# Minibinder designs against ribosomal protein S18-alanine N-acetyltransferase

The target was ribosomal protein S18-alanine N-acetyltransferase from Mailhella, possibly a single domain of it.

Target sequence: MEEIRPLELEDMPETAALEKRCFSSSWTVQQFVEAWRQDWFAGYGLFREGRLLGYITLCVLAGELEVLNIALSPEERGRGLSFPLMAHALRDTQEGGHRRAKGLPPEGWETAFLEVRVGNRPARALYARLGFQESGRRRHYYADGEDALIMTLDATGFRLSLAGEKKA

Starting binder: MKDVDELVEELAAFMEKFFPGAGEKAKEVFEEAVEKMKKKGFTPKEIIRQIFRGHRLMWRLMSRNGYSLESAIEILKEFYEEI

Computed backbone of the complex, before any changes:
Amino acid sequence: MEEIRPLELEDMPETAALEKRCFSSSWTVQQFVEAWRQDWFAGYGLFREGRLLGYITLCVLAGELEVLNIALSPEERGRGLSFPLMAHALRDTQEGGHRRAKGLPPEGWETAFLEVRVGNRPARALYARLGFQESGRRRHYYADGEDALIMTLDATGFRLSLAGEKKA
Amino acid sequence: MKDVDELVEELAAFMEKFFPGAGEKAKEVFEEAVEKMKKKGFTPKEIIRQIFRGHRLMWRLMSRNGYSLESAIEILKEFYEEI
């Protein structure tokens, strides 16, 4: 059925195409390739029958993870797929899976960060479900003047949120 | 773990590939920040974290939020002045 796995070099054209459908400002195939080659970059895809339905990109270095972007194809939104995609990525990067896929020694994270528009209540609810908590605010961060909320997740809080979700 | 100088070189090269013209300007800011942090007694690991935090800030400003290179560099400098 649906599969979540690390993005590979051969996935970059499809990833760029999906991003272009989702955002007015999108990376080129070459930009995805350059990011993928970096030791600190991680990408995960949600696939159905070999087709990419969504992806998440992250940076992991020196014990810190930042979520860069998460996207689902328009047809797949509203089906609860962002949670399993993001949960998988957070879990796998804690275990060093993103580095193993590149032949690198494992390295995880102690703290995860993300930025979200203060008005984006659905995304904030998703992140809270994963155990993220509000930790700061950047005034007028987005081009239209909206503030960004900074949300943080410690490794312990992530494990506790996953245990609660399984029981729920 | 990469040493500080290797990280700065790698991040500058990466920024140049994403945004032509950005690599040298980013490198100048990172190198100045590294020297400042060394003088303040930061450990190599602490310096690496701060350099990468500034990199992520600049990258997101330019790649997603529409900032010009000049504006992103000004914000990056302010970020390190607060360190």

All structures and outcomes here were computed, and none was tested by experiment.

## 1. W59L

Computed against the starting binder, W59L was positive for binding. The tryptophan, on binder helix 3, had lain against target W27, W40, F41, C59 and L68, and leucine kept only W27 and L68. Nearby, however, binder H55 now touched target W40, and binder S63 hydrogen-bonded to target W27. The smaller hydrophobic side chain may have let the helix settle more comfortably. This design became the parent sequence.

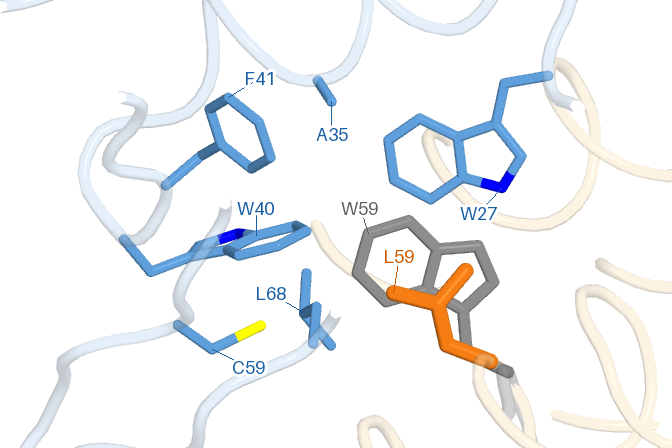
W59L, with the old side chain in gray, the new one in orange, and target residues including W27, W40 and L68 in blue. The close-ups each come from a single predicted structure, whose polar contacts are dashed; the discussion ignores those that don't recur across predictions.

## 2. R49F/F52M

Given R49F/F52M, the model expected greatly diminished binding. On helix 3, phenylalanine could not replace R49's salt bridge to target E110 or its hydrogen bond to the target A62 backbone. Methionine at 52 still reached target W40 and L61 but missed C59, and binder K2, L7 and L11 lost their contacts too. Either swap could have contributed, and neither was kept.

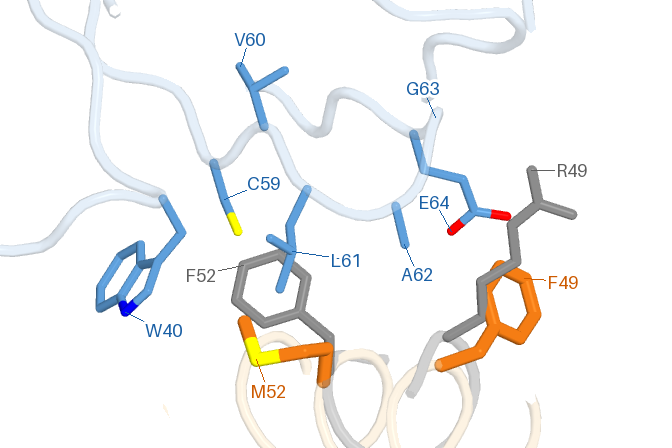
R49F/F52M near target W40, C59, L61, A62 and E64.

## 3. L59P

The predicted binding outlook for L59P was strongly negative. Leucine had rested against target W27 and L68, whereas proline only grazed W27. Binder S63 lost its hydrogen bonds to target S25 and W27, and binder R56 its salt bridge to target E64. Proline lacks a backbone NH, so it probably distorted helix 3 besides removing hydrophobic surface. L59 stayed.

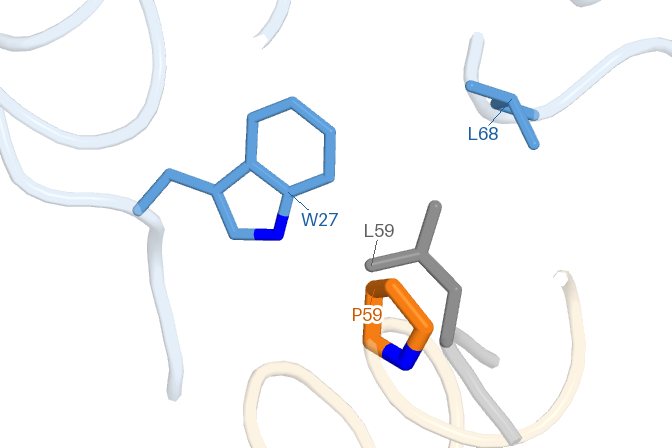
L59P beside target W27 and L68.

## 4. R60Q

Relative to the parent sequence, R60Q was predicted to bind about the same. This helix 3 arginine had formed salt bridges with target E66 and E115 and a hydrogen bond with Y141, but it also sat near the target's positively charged R138. Glutamine instead touched target L68 and hydrogen-bonded to its backbone. That bond and the relief of repulsion may have offset the lost attraction. The swap was not adopted.

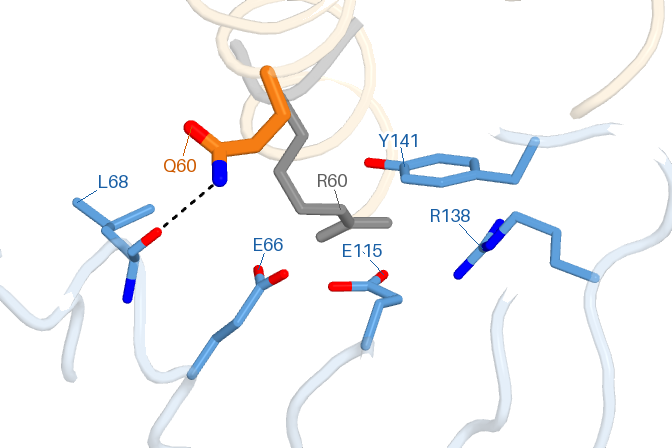
R60Q among target E66, L68, E115, R138 and Y141.

## 5. F18M/Q50I

With F18M/Q50I, the modelled complex formed more readily. Methionine at 18, on helix 1, kept the phenylalanine's contacts with target W27 and Q31, including a backbone hydrogen bond to Q31, but gave up E34 and A35. Position 50, on helix 3, had no lasting contact with the target as either residue. The contacts did not explain the gain, and neither swap was tested alone. Both were carried into the parent sequence, which was now W59L/F18M/Q50I.

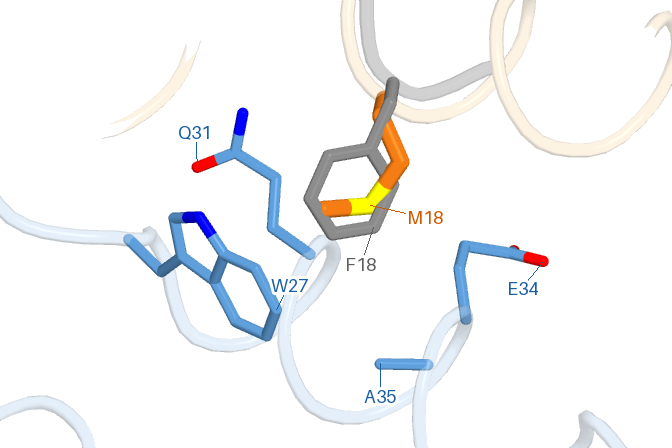
F18M next to target W27, Q31, E34 and A35.

## 6. E35K/I75R

The computed effect of E35K/I75R on binding was roughly flat. Binder position 35, on helix 2, stayed clear of the target with either charge. On helix 4, I75 had also been out of contact, and arginine merely brushed target Y141. Both positions seemed too peripheral to matter much, and the parent sequence stood.

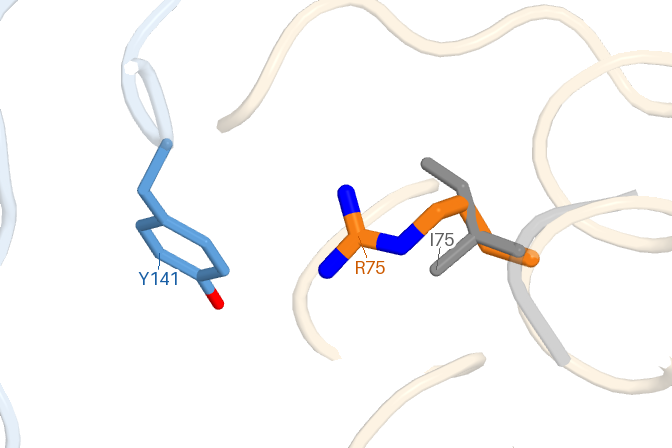
I75R near target Y141.

## 7. K2R/N65G

Given K2R/N65G, expected binding was essentially unaltered. Near the binder's N terminus, arginine preserved the lysine's positive charge and its salt bridge to target D39. In the loop after helix 3, glycine gave up N65's hydrogen bond to target Y141 and its contact with Y141 and Y142. Those loop contacts appeared dispensable, unless the other swap masked a cost. Neither was retained.

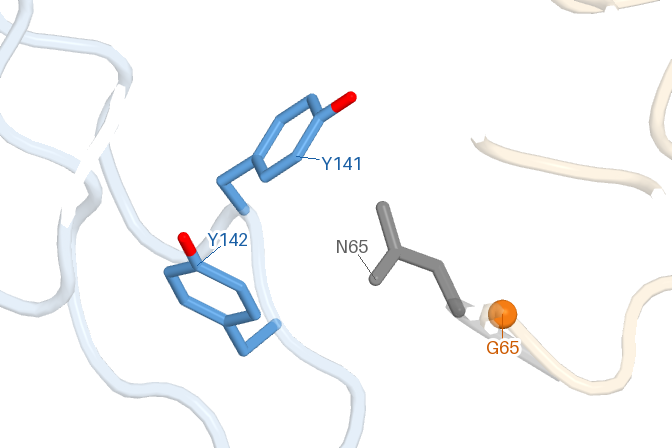
N65G beside target Y141 and Y142.

## 8. R60Q/Y67A

For R60Q/Y67A, the modelled outlook was neutral. Glutamine again traded the salt bridges with target E66 and E115 for a hydrogen bond to the L68 backbone. Alanine removed the hydrogen bond from binder loop residue Y67 to the target Y141 backbone, and binder N65 lost its bond to Y141 as well. This suggested again that hydrogen bonds to that tyrosine added little. The parent sequence was unchanged.

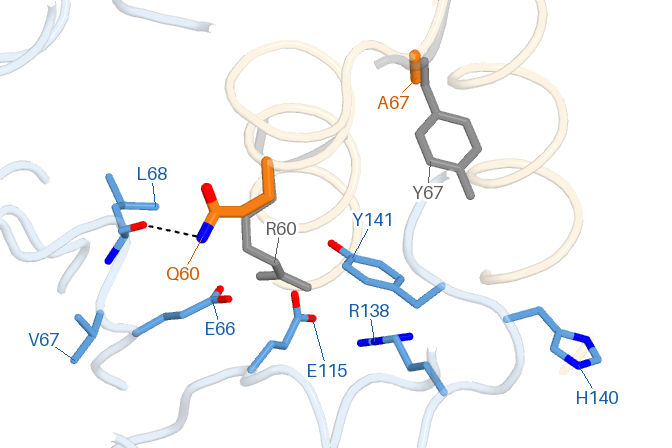
R60Q/Y67A with target E66, L68, E115, R138 and Y141.

## 9. M18R

Compared with the parent sequence, M18R was predicted to bind far worse. Like methionine, arginine touched target W27 and Q31, and it hydrogen-bonded to the Q31 backbone. Helix 3 suffered, though, as binder H55 left target W40 and binder L59 left target W27 and L68. A charge at the edge of this hydrophobic patch, where phenylalanine and methionine had both fitted, plausibly disturbed the neighboring side chains. M18 stayed.

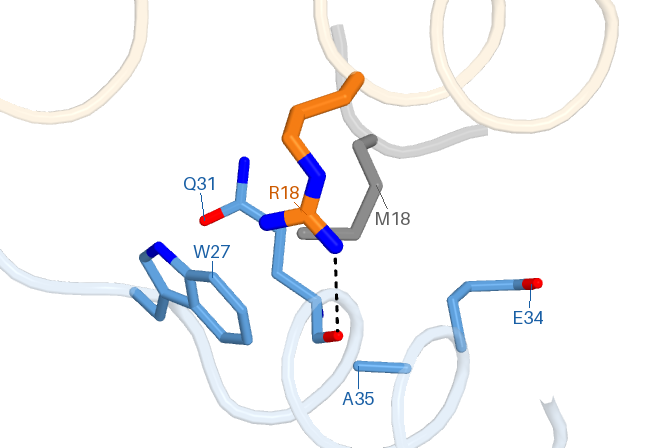
M18R next to target W27, Q31, E34 and A35.

## 10. F52L

With F52L, the complex formed much less readily in the model. The phenylalanine had spanned target W40, C59 and L61, while leucine reached only L61. Binder L11 and H55 also came away from target W40, and binder L7 from target L61. Hydrophobicity alone was apparently insufficient, and the broad ring seemed to organize a cluster shared by helices 1 and 3. The swap was dropped.

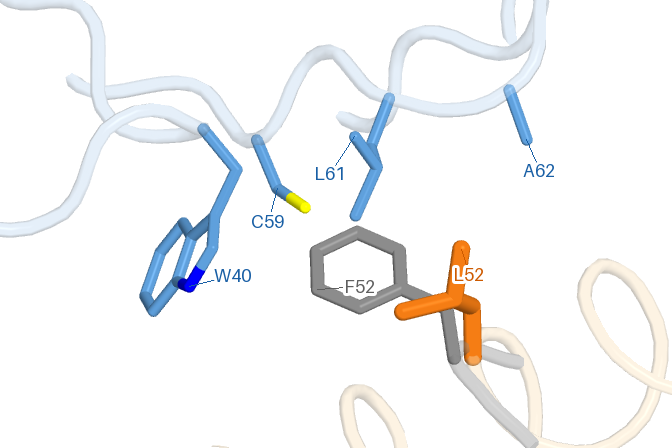
F52L facing target W40, C59, L61 and A62.

## 11. F14M

Computed against the parent sequence, F14M was strongly negative for binding. On helix 1, methionine kept the ring's contacts with target A35, Q38 and W40 but not E34. Binder K17 lost its salt bridge to target E34, and binder L59 slipped off target W27 and L68. A flexible chain probably braced this part of the interface less well than a rigid ring. F14 was retained.

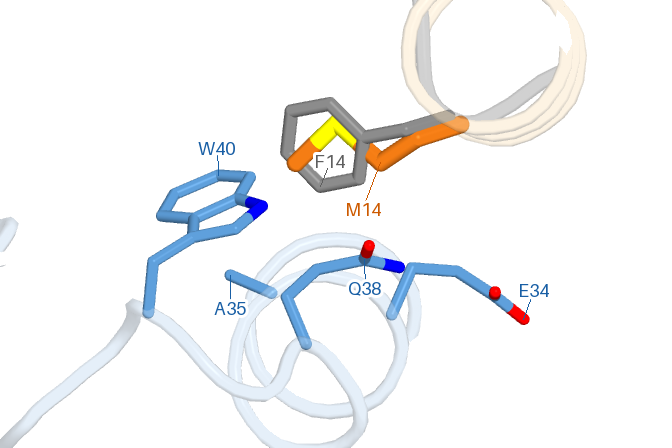
F14M among target E34, A35, Q38 and W40.

## 12. I75R

Given I75R alone, the model expected little change in binding. As in design 6, arginine just skimmed target Y141, which isoleucine had not reached, and this time binder N65 no longer nestled against that tyrosine. So slight a contact seemed to offer nothing, and the swap was set aside.

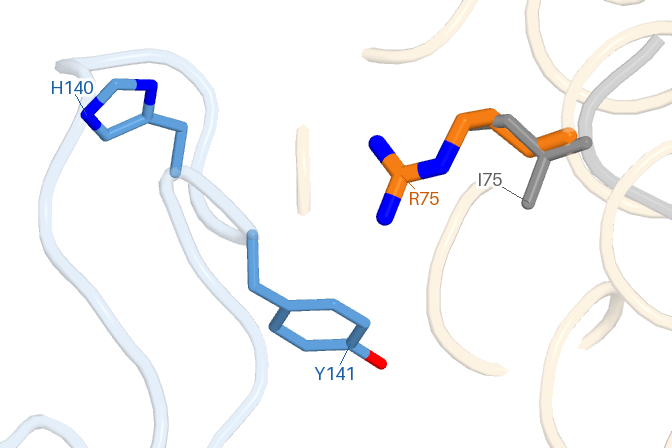
I75R near target H140 and Y141.

## 13. F52Q/L61R

The predicted outlook for F52Q/L61R was very poor. Polar glutamine at 52 touched target L61 but lost W40 and C59. At binder position 61, on helix 3, arginine kept the leucine's contact with target Y141 and added a hydrogen bond. The binder shifted on the target, and its K2, L7 and L11 lost their partners. The resemblance to F52L pointed toward position 52, although L61R was never tested alone. Both swaps were discarded.

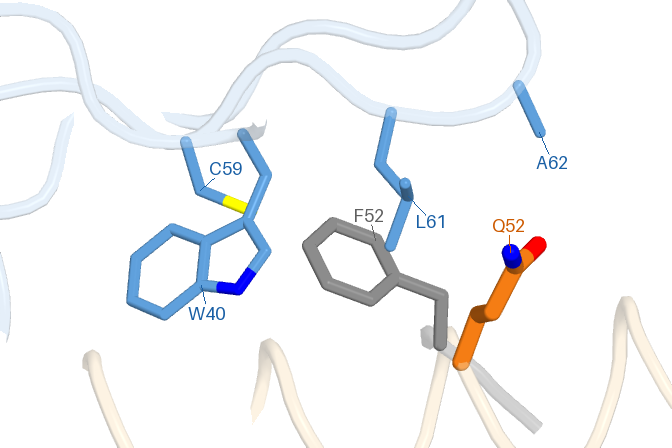
F52Q facing target W40, C59, L61 and A62.

## 14. R64K

Relative to the parent sequence, R64K probably bound about the same, according to the model. At the end of helix 3, arginine had formed a salt bridge with target E19 and leaned on N69. Lysine hydrogen-bonded to the target L68 backbone instead, which may have been an even exchange. R64 stayed.

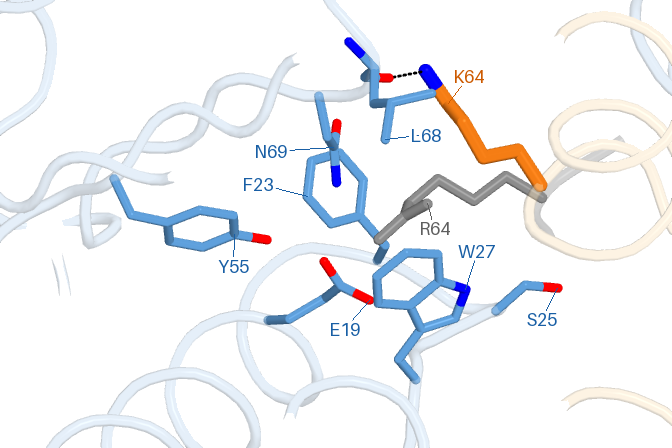
R64K with target E19, L68 and N69.

## 15. F14Y

With F14Y, the modelled complex formed less readily. Tyrosine kept the phenylalanine's contacts with target E34, A35, Q38 and W40, while binder N65 lost touch with target Y141. Since design 7 had tolerated losing N65 altogether, the contacts did not explain the decline well. One possibility was a cost for partly burying the hydroxyl. The swap was not kept.

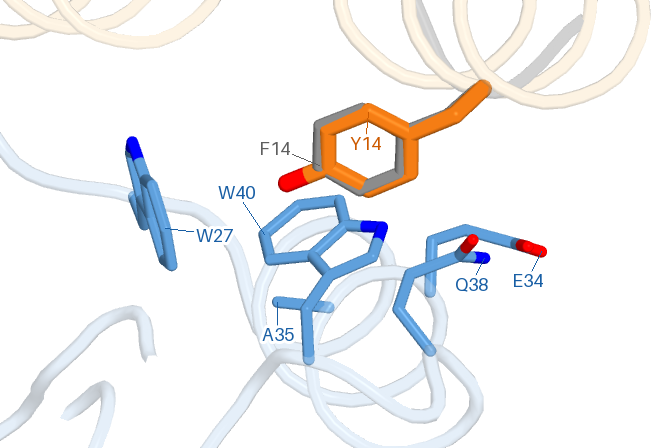
F14Y among target W27, E34, A35, Q38 and W40.

## Final design

The best design was F18M/Q50I/W59L, which had a confidently modelled interface and was predicted to bind better than the starting binder.

Final sequence: MKDVDELVEELAAFMEKMFPGAGEKAKEVFEEAVEKMKKKGFTPKEIIRIIFRGHRLMLRLMSRNGYSLESAIEILKEFYEEI

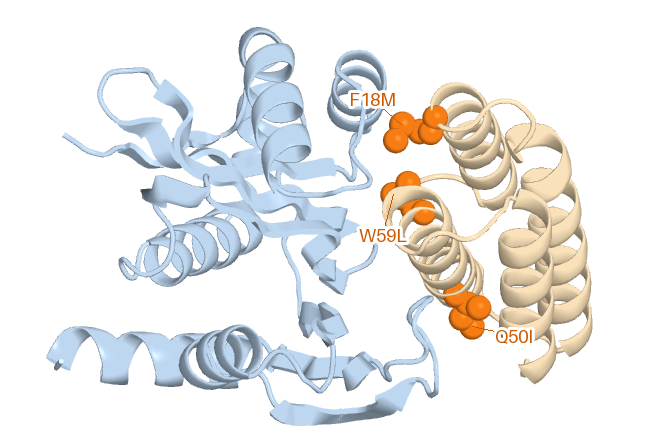
The final complex, with the target in pale blue, the binder in pale orange, and side chains that differ from the start as orange spheres.

## What the predictions favored

The predictions favored a hydrophobic face on binder helices 1 and 3, covering the target's W27, W40, C59, L61 and L68. Phenylalanine was preferred at binder position 52, against target W40, C59 and L61, and at 14, against target E34, A35, Q38 and W40. Near target W27, binder position 59 did best with leucine, ahead of the bulkier tryptophan. Position 18 suited an uncharged, hydrophobic side chain, with methionine improving predicted binding in combination with Q50I.

Around this core, positively charged binder residues met target acids: K2 with D39, K17 with E34, R53 with E64, and R56 with E64 and E66. Their individual worth was not established. The salt bridges from binder R60 and R64 could be exchanged for hydrogen bonds to the target backbone, and the binder's loop contacts with target Y141 seemed to count for little.

The changes that the predictions argued against were a non-aromatic residue at binder position 52, methionine or tyrosine at 14, arginine at 18, and proline at 59.